Researcher: The target is the RNA polymerase II subunit RPB6 from Giardia: MNQKDTSRTASLVVETGKPTGRERPRPADVRRTPPYLTRYEQARVLGARAYQLSMGAATTLTSVEKGGHLDPLVLARRELDNGDIPIIIRRYLPDGTYEDWSVPELQVIN

The starting nanobody, numbered sequentially along its chain, is: QVQLVESGGGLVQAEGSLRLSCLVSGDISSLDVAGWYRQAPGKQREFVARIFSGDNTKYADSVRGRFTISKDNSKKTLYLQMGSLQPEDTAVYYCRLLYRTAYWGQGTQVTVSS

This is the structural model for those sequences.
Amino acid sequence: MNQKDTSRTASLVVETGKPTGRERPRPADVRRTPPYLTRYEQARVLGARAYQLSMGAATTLTSVEKGGHLDPLVLARRELDNGDIPIIIRRYLPDGTYEDWSVPELQVIN
Amino acid sequence: QVQLVESGGGLVQAEGSLRLSCLVSGDISSLDVAGWYRQAPGKQREFVARIFSGDNTKYADSVRGRFTISKDNSKKTLYLQMGSLQPEDTAVYYCRLLYRTAYWGQGTQVTVSS
Repeated sequence: MNQKDTSRTASLVVETGKPTGRERPRPADVRRTPPYLTRYEQARVLGARAYQLSMGAATTLTSVEKGGHLDPLVLARRELDNGDIPIIIRRYLPDGTYEDWSVPELQVIN
Repeated sequence: QVQLVESGGGLVQAEGSLRLSCLVSGDISSLDVAGWYRQAPGKQREFVARIFSGDNTKYADSVRGRFTISKDNSKKTLYLQMGSLQPEDTAVYYCRLLYRTAYWGQGTQVTVSS
């Protein structure tokens, strides 16, 4: 695969916070931020996922779950409700580390 | 382009053990969100176990303490070690990978006799 791929494959990582470029990963077993998807993160994830789907990414919904819908935001919402959005949230911390959380492992709070 | 192939199913007596394997082939870089599901006859497919980046895991309550999910990124293989099997664990077991979309295997039958 070409390392500089200009295809419409969207990044699997959605970043929150302001990186300095020197951040080090925090191992998943010592992560300390809450295991909840914040309202702000939820909006970012839904937008990013809807964009991916609009550009031709395959949905994680089954045919039954999709129910004939084509609206990318509707599909993204249903994927989120299933806990099946394949996106990583990167949370930058003041101590110079970052935490990667998969969206499926975060609890959605309405 | 991505294929998942389960193996390791079969017939086993109650209280026995099986280890399922799921070989992932194709253009992927990691097994970041992967899991196992199962479907018994006449029932809906249900979640069994998931493994995430950093090897943290989730399990369905019905299998917690008896089943262990693991992965080997270098071999692109997902595992499910099933212990203390009961007749209620009889089902077709599917592996699943979330990588830009959901990929499913074709399933492997596990039958637990009493």

How does it sit?

Modeller: Every structure and outcome here is computed, not measured. Binder R50 in CDR2 and R96 in CDR3 form salt bridges with target D84, and R50 also hydrogen-bonds to the target's G83 backbone. Binder V33 and F52 rest against target P104, while F52 and N56 meet target E105. CDR3 also reaches target T9, A58 to T60, and P86. This design is our first template, the one each variant is compared with.

Researcher: What is the net effect of L to I at position 98 with R to P at 100, both in CDR3?

Modeller: A large predicted loss in binding. L98 lay against target T60, D84 and P86, and R100 against target T9, but the variant has no reliable pose. Either branching near the backbone or proline's rigidity might distort the loop.

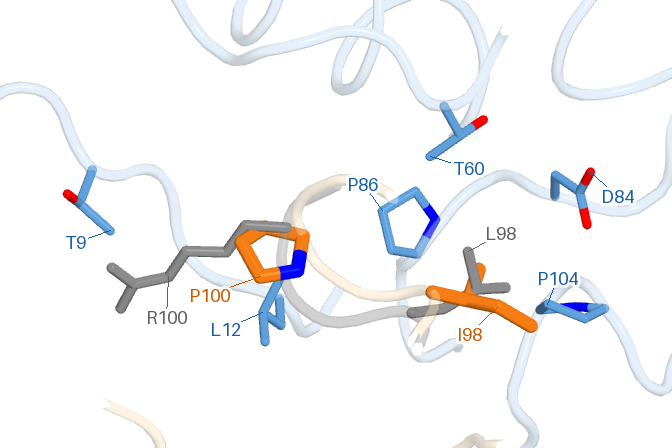
Positions 98 (L to I) and 100 (R to P) overlaid on the earlier pose near target T9, D84 and P86, with old side chains gray, new ones orange and target residues blue. In every panel, a dashed line is a polar contact in that particular model; the text follows the consensus of the predictions, so the two can differ.

Researcher: Could G to N at position 54, in CDR2, tighten the hold?

Modeller: No, the predicted hold is looser. G54 grazed target A28, and with asparagine the placement becomes uncertain. The loop may need glycine's small size or flexibility.

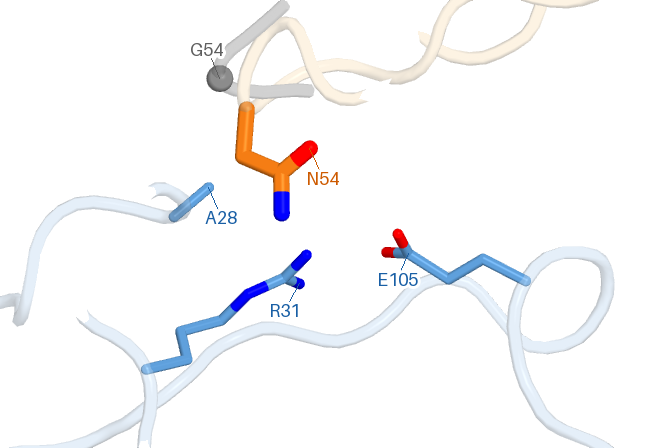
G to N at 54, overlaid on the earlier pose near target A28, R31 and E105.

Researcher: Does S to R at position 30, in CDR1, with R to G at 100 compromise recognition?

Modeller: No, predicted recognition improves, and this becomes the template. Position 30 makes no lasting contact either way. G100 hydrogen-bonds through its backbone to target S11, and binder Y99 takes over against target T9, though L98 leaves target T60. Glycine may let the loop approach closer, but neither substitution is tested alone.

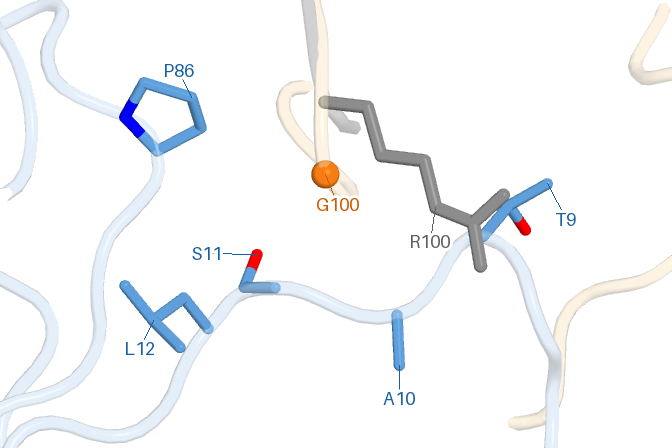
R to G at 100, beside target T9, A10 and S11.

Researcher: Does it bind better with Y to R at position 99 and T to I at 101?

Modeller: No, it is predicted to bind far worse. Y99 covered target T9 and A10, and T101 brushed target A58 and P86. No dependable pose remains. Charge may suit that small, uncharged patch poorly, though isoleucine could also be responsible.

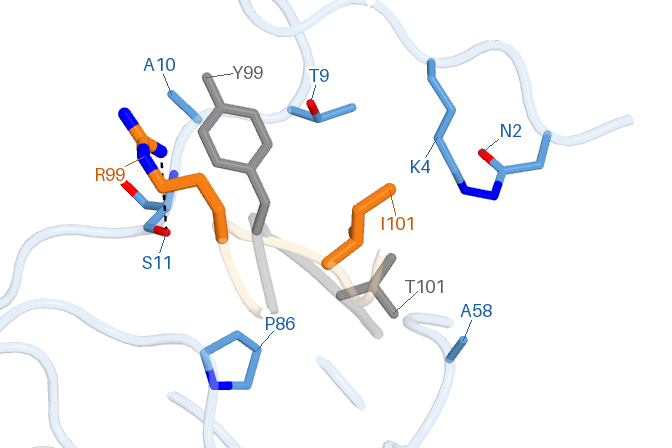
Y to R at 99 and T to I at 101, near target T9, A10, A58 and P86.

Researcher: Could D to K at position 27 with R to Y at 30 cost some grip?

Modeller: Yes, the modelled grip loosens. D27's backbone hydrogen bond to target T9 disappears, and Y30, replacing an arginine without stable contacts, only skims target I88. Binder N56 loses its bond to target E105, which now has binder D32's like charge nearby.

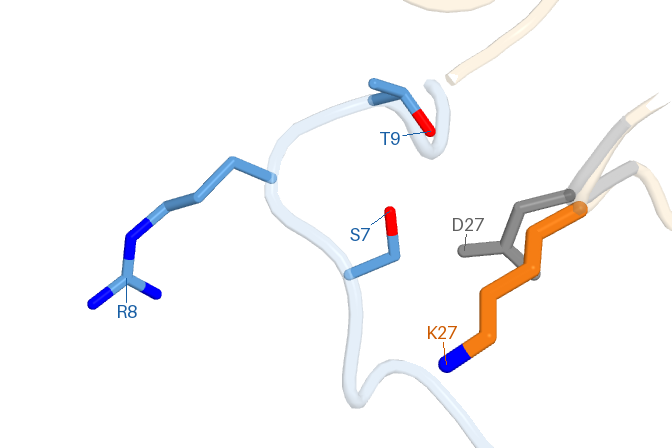
D to K at 27, near target S7, R8 and T9.

Researcher: Which way would I to V at position 28 with Y to I at 99 move binding?

Modeller: Upward, in the prediction, so both enter the template. Position 28 stays without a settled contact. I99 covers target T9 and A10 as tyrosine did, and binder L98 gains contact with target P86. A compact hydrophobic side chain may fit better, although V28 could contribute indirectly.

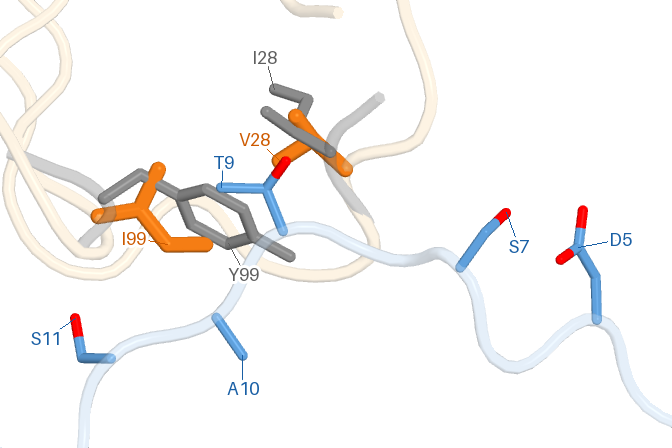
Y to I at 99 and I to V at 28, near target S7, T9 and A10.

Researcher: What is the net effect of R to K at position 96?

Modeller: Essentially none is predicted, so the template keeps arginine. Lysine preserves the salt bridge to target D84, and binder L98 and A102 pick up target T60. Either positive side chain seems to serve.

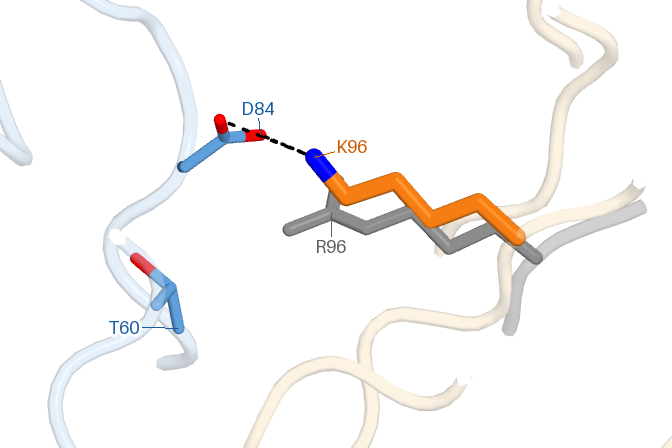
R to K at 96, beside target T60 and D84.

Researcher: Could F to Y at position 52 give a tighter hold?

Modeller: No, a much looser one is predicted. Phenylalanine lay against target P104 and E105, whereas tyrosine meets target Q107 in a shifted pose, and binder R50 loses its bond to target G83. The added hydroxyl apparently doesn't fit the original site.

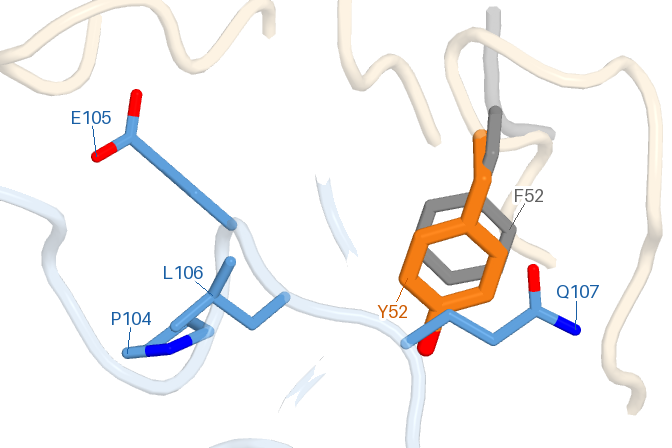
F to Y at 52, with the old binder overlaid on the new pose near target P104, E105 and Q107.

Researcher: Does R to E at position 50 with I to F at 99 compromise recognition?

Modeller: Yes, severely in the model. E50 loses arginine's links to target G83 and D84, plausibly because two acids repel. F99 keeps target A10 but not T9, and binder L98 leaves target P86, so both substitutions may contribute.

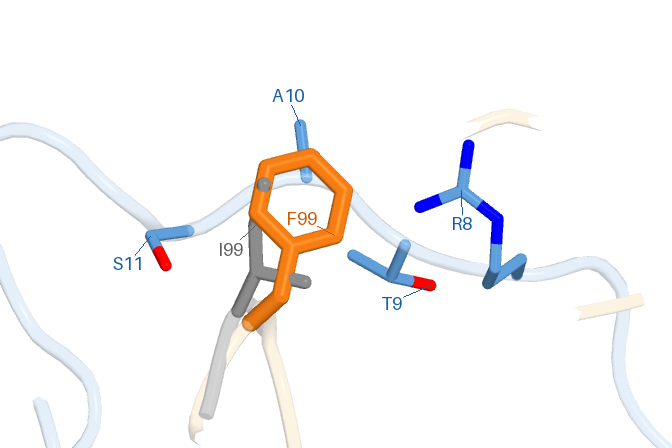
I to F at 99, beside target T9 and A10.

Researcher: Does it bind better with R to L at position 96?

Modeller: No, predicted binding is far worse. Leucine cannot form the salt bridge to target D84 and finds no replacement contact. Since lysine is tolerated, positive charge seems to be what matters here.

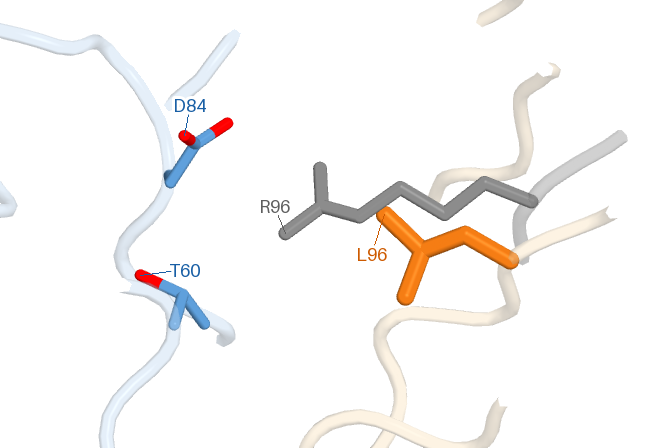
R to L at 96, near target T60 and D84.

Researcher: Could R to F at position 50 with G to Y at 100 cost some grip?

Modeller: Yes, the computed grip loosens greatly. F50 merely grazes target D84, without the salt bridge or the G83 bond. Y100 trades target S11 for a backbone bond to target R49 and contact with A57. Binder L98 and T101 gain contacts too, but these apparently cannot compensate.

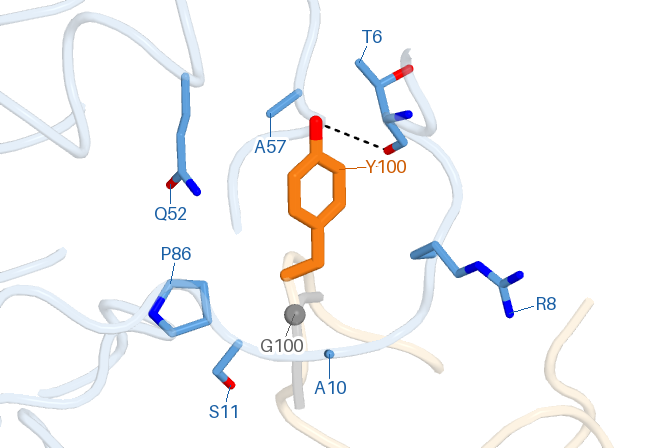
G to Y at 100, near target S11 and A57.

Researcher: Which way would R to K at position 50 move binding?

Modeller: Sharply downward, by prediction. Lysine keeps the links to target D84 and G83 and adds a bond to the target's N82 backbone, so the contacts don't explain the drop. Arginine's broad, flat charged group may matter in itself.

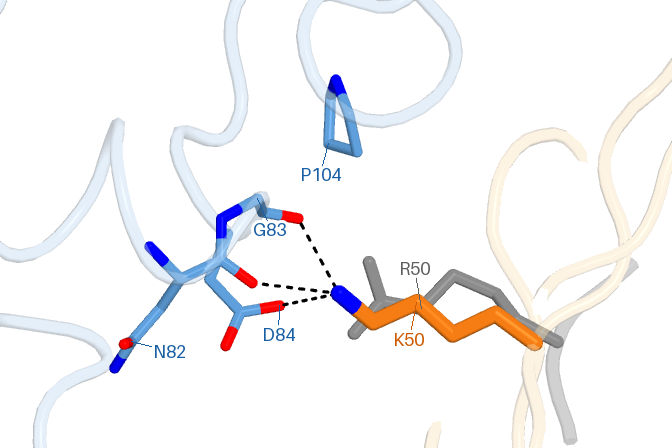
R to K at 50, beside target N82, G83 and D84.

Researcher: What is the net effect of L to V at position 98 with G to P at 100?

Modeller: A large predicted loss. L98 met target D84 and P86, and G100 bonded to target S11, but the variant cannot be placed reliably. Valine has less reach, and proline stiffens the backbone and lacks an amide hydrogen. Either could be responsible.

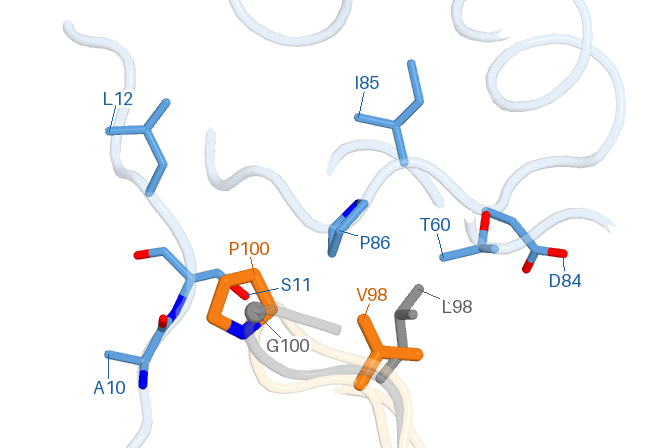
L to V at 98 and G to P at 100, overlaid on the earlier pose near target S11, D84 and P86.

Researcher: Could S to L at position 53, in CDR2, tighten the hold?

Modeller: Yes, the predicted hold is tighter, and leucine joins the template. Serine only brushed target A28, R31 and E105. Leucine nestles against the target strand at D100 and W101, probably burying more nonpolar surface. In CDR1, S29 gains hydrogen bonds to target T9, and D32 to target S11.

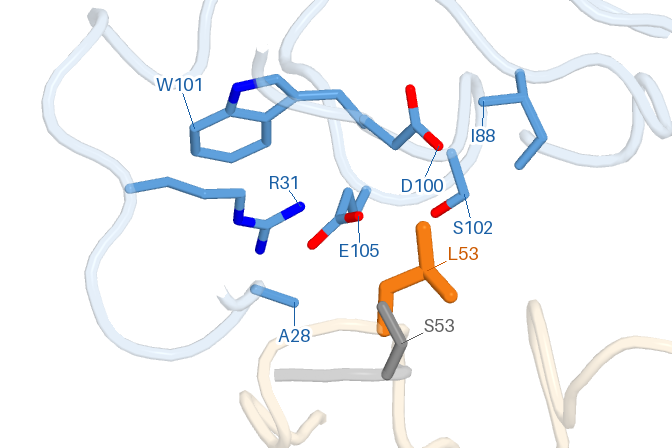
S to L at 53, beside target D100 and W101.

Researcher: Does L to R at position 53 with L to I at 98 compromise recognition?

Modeller: Yes, heavily in the prediction. The leucines lay against target D100 and W101, and D84 and P86, respectively, and without them no trustworthy pose emerges. Isoleucine at 98 appears in an earlier losing pair too, so arginine can't be singled out.

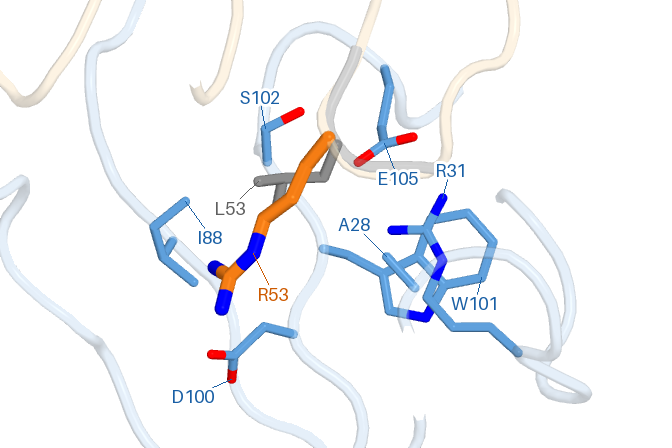
L to R at 53, overlaid on the earlier pose near target R31, D100 and W101.

Researcher: Does it bind better with V to W at position 28 and T to V at 101?

Modeller: No, it is expected to bind far worse. V28 lightly touched target R8 and T9, but tryptophan holds neither. Position 101 moves from skimming target A58 and P86 to skimming T9. Binder G100 gains a backbone bond to target T9, but V2 loses that residue and D27 loses its salt bridge to target R8. Tryptophan's bulk may disturb CDR1.

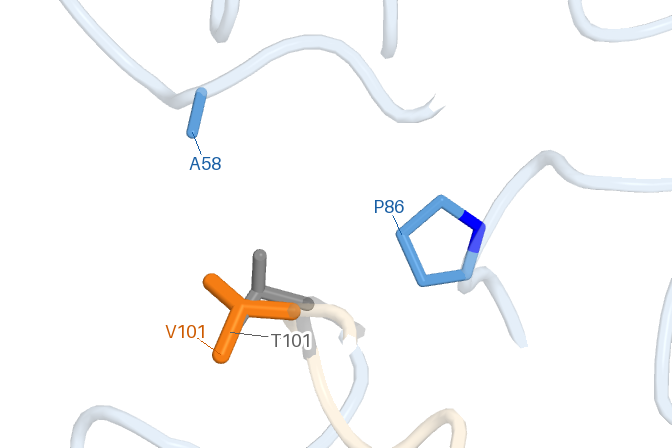
T to V at 101, near target A58 and P86.

Researcher: Which design comes out best, and what does this target want?

Modeller: The best carries R30, G100, V28, I99 and L53, and is predicted to bind far better than the start, with a confidently modelled interface: QVQLVESGGGLVQAEGSLRLSCLVSGDVSRLDVAGWYRQAPGKQREFVARIFLGDNTKYADSVRGRFTISKDNSKKTLYLQMGSLQPEDTAVYYCRLLIGTAYWGQGTQVTVSS

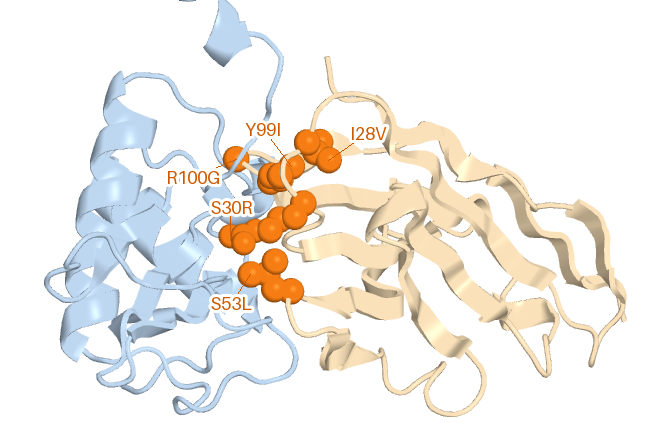
The final complex, with the target pale blue, the binder pale orange and side chains that differ from the start as orange spheres.

The predictions favor positive charge facing target D84: arginine specifically at binder position 50, and arginine or lysine at 96. They favor phenylalanine at 52 against target P104 and E105, and leucine at 53 against target D100 and W101. In the final model, binder R30 also forms a salt bridge with target D100, despite target R90 nearby.

Along the target's R8 to S11 loop, they favor an acidic D27, hydrogen bonds from S29 and D32, isoleucine at 99 and glycine at 100, with L98 kept against target P86. Some of these preferences rest on paired substitutions.

They argue against removing either charge facing target D84, tyrosine at 52 and asparagine at 54. Proline at 100, isoleucine or valine at 98 and tryptophan at 28 also look risky, though each appears only alongside another substitution.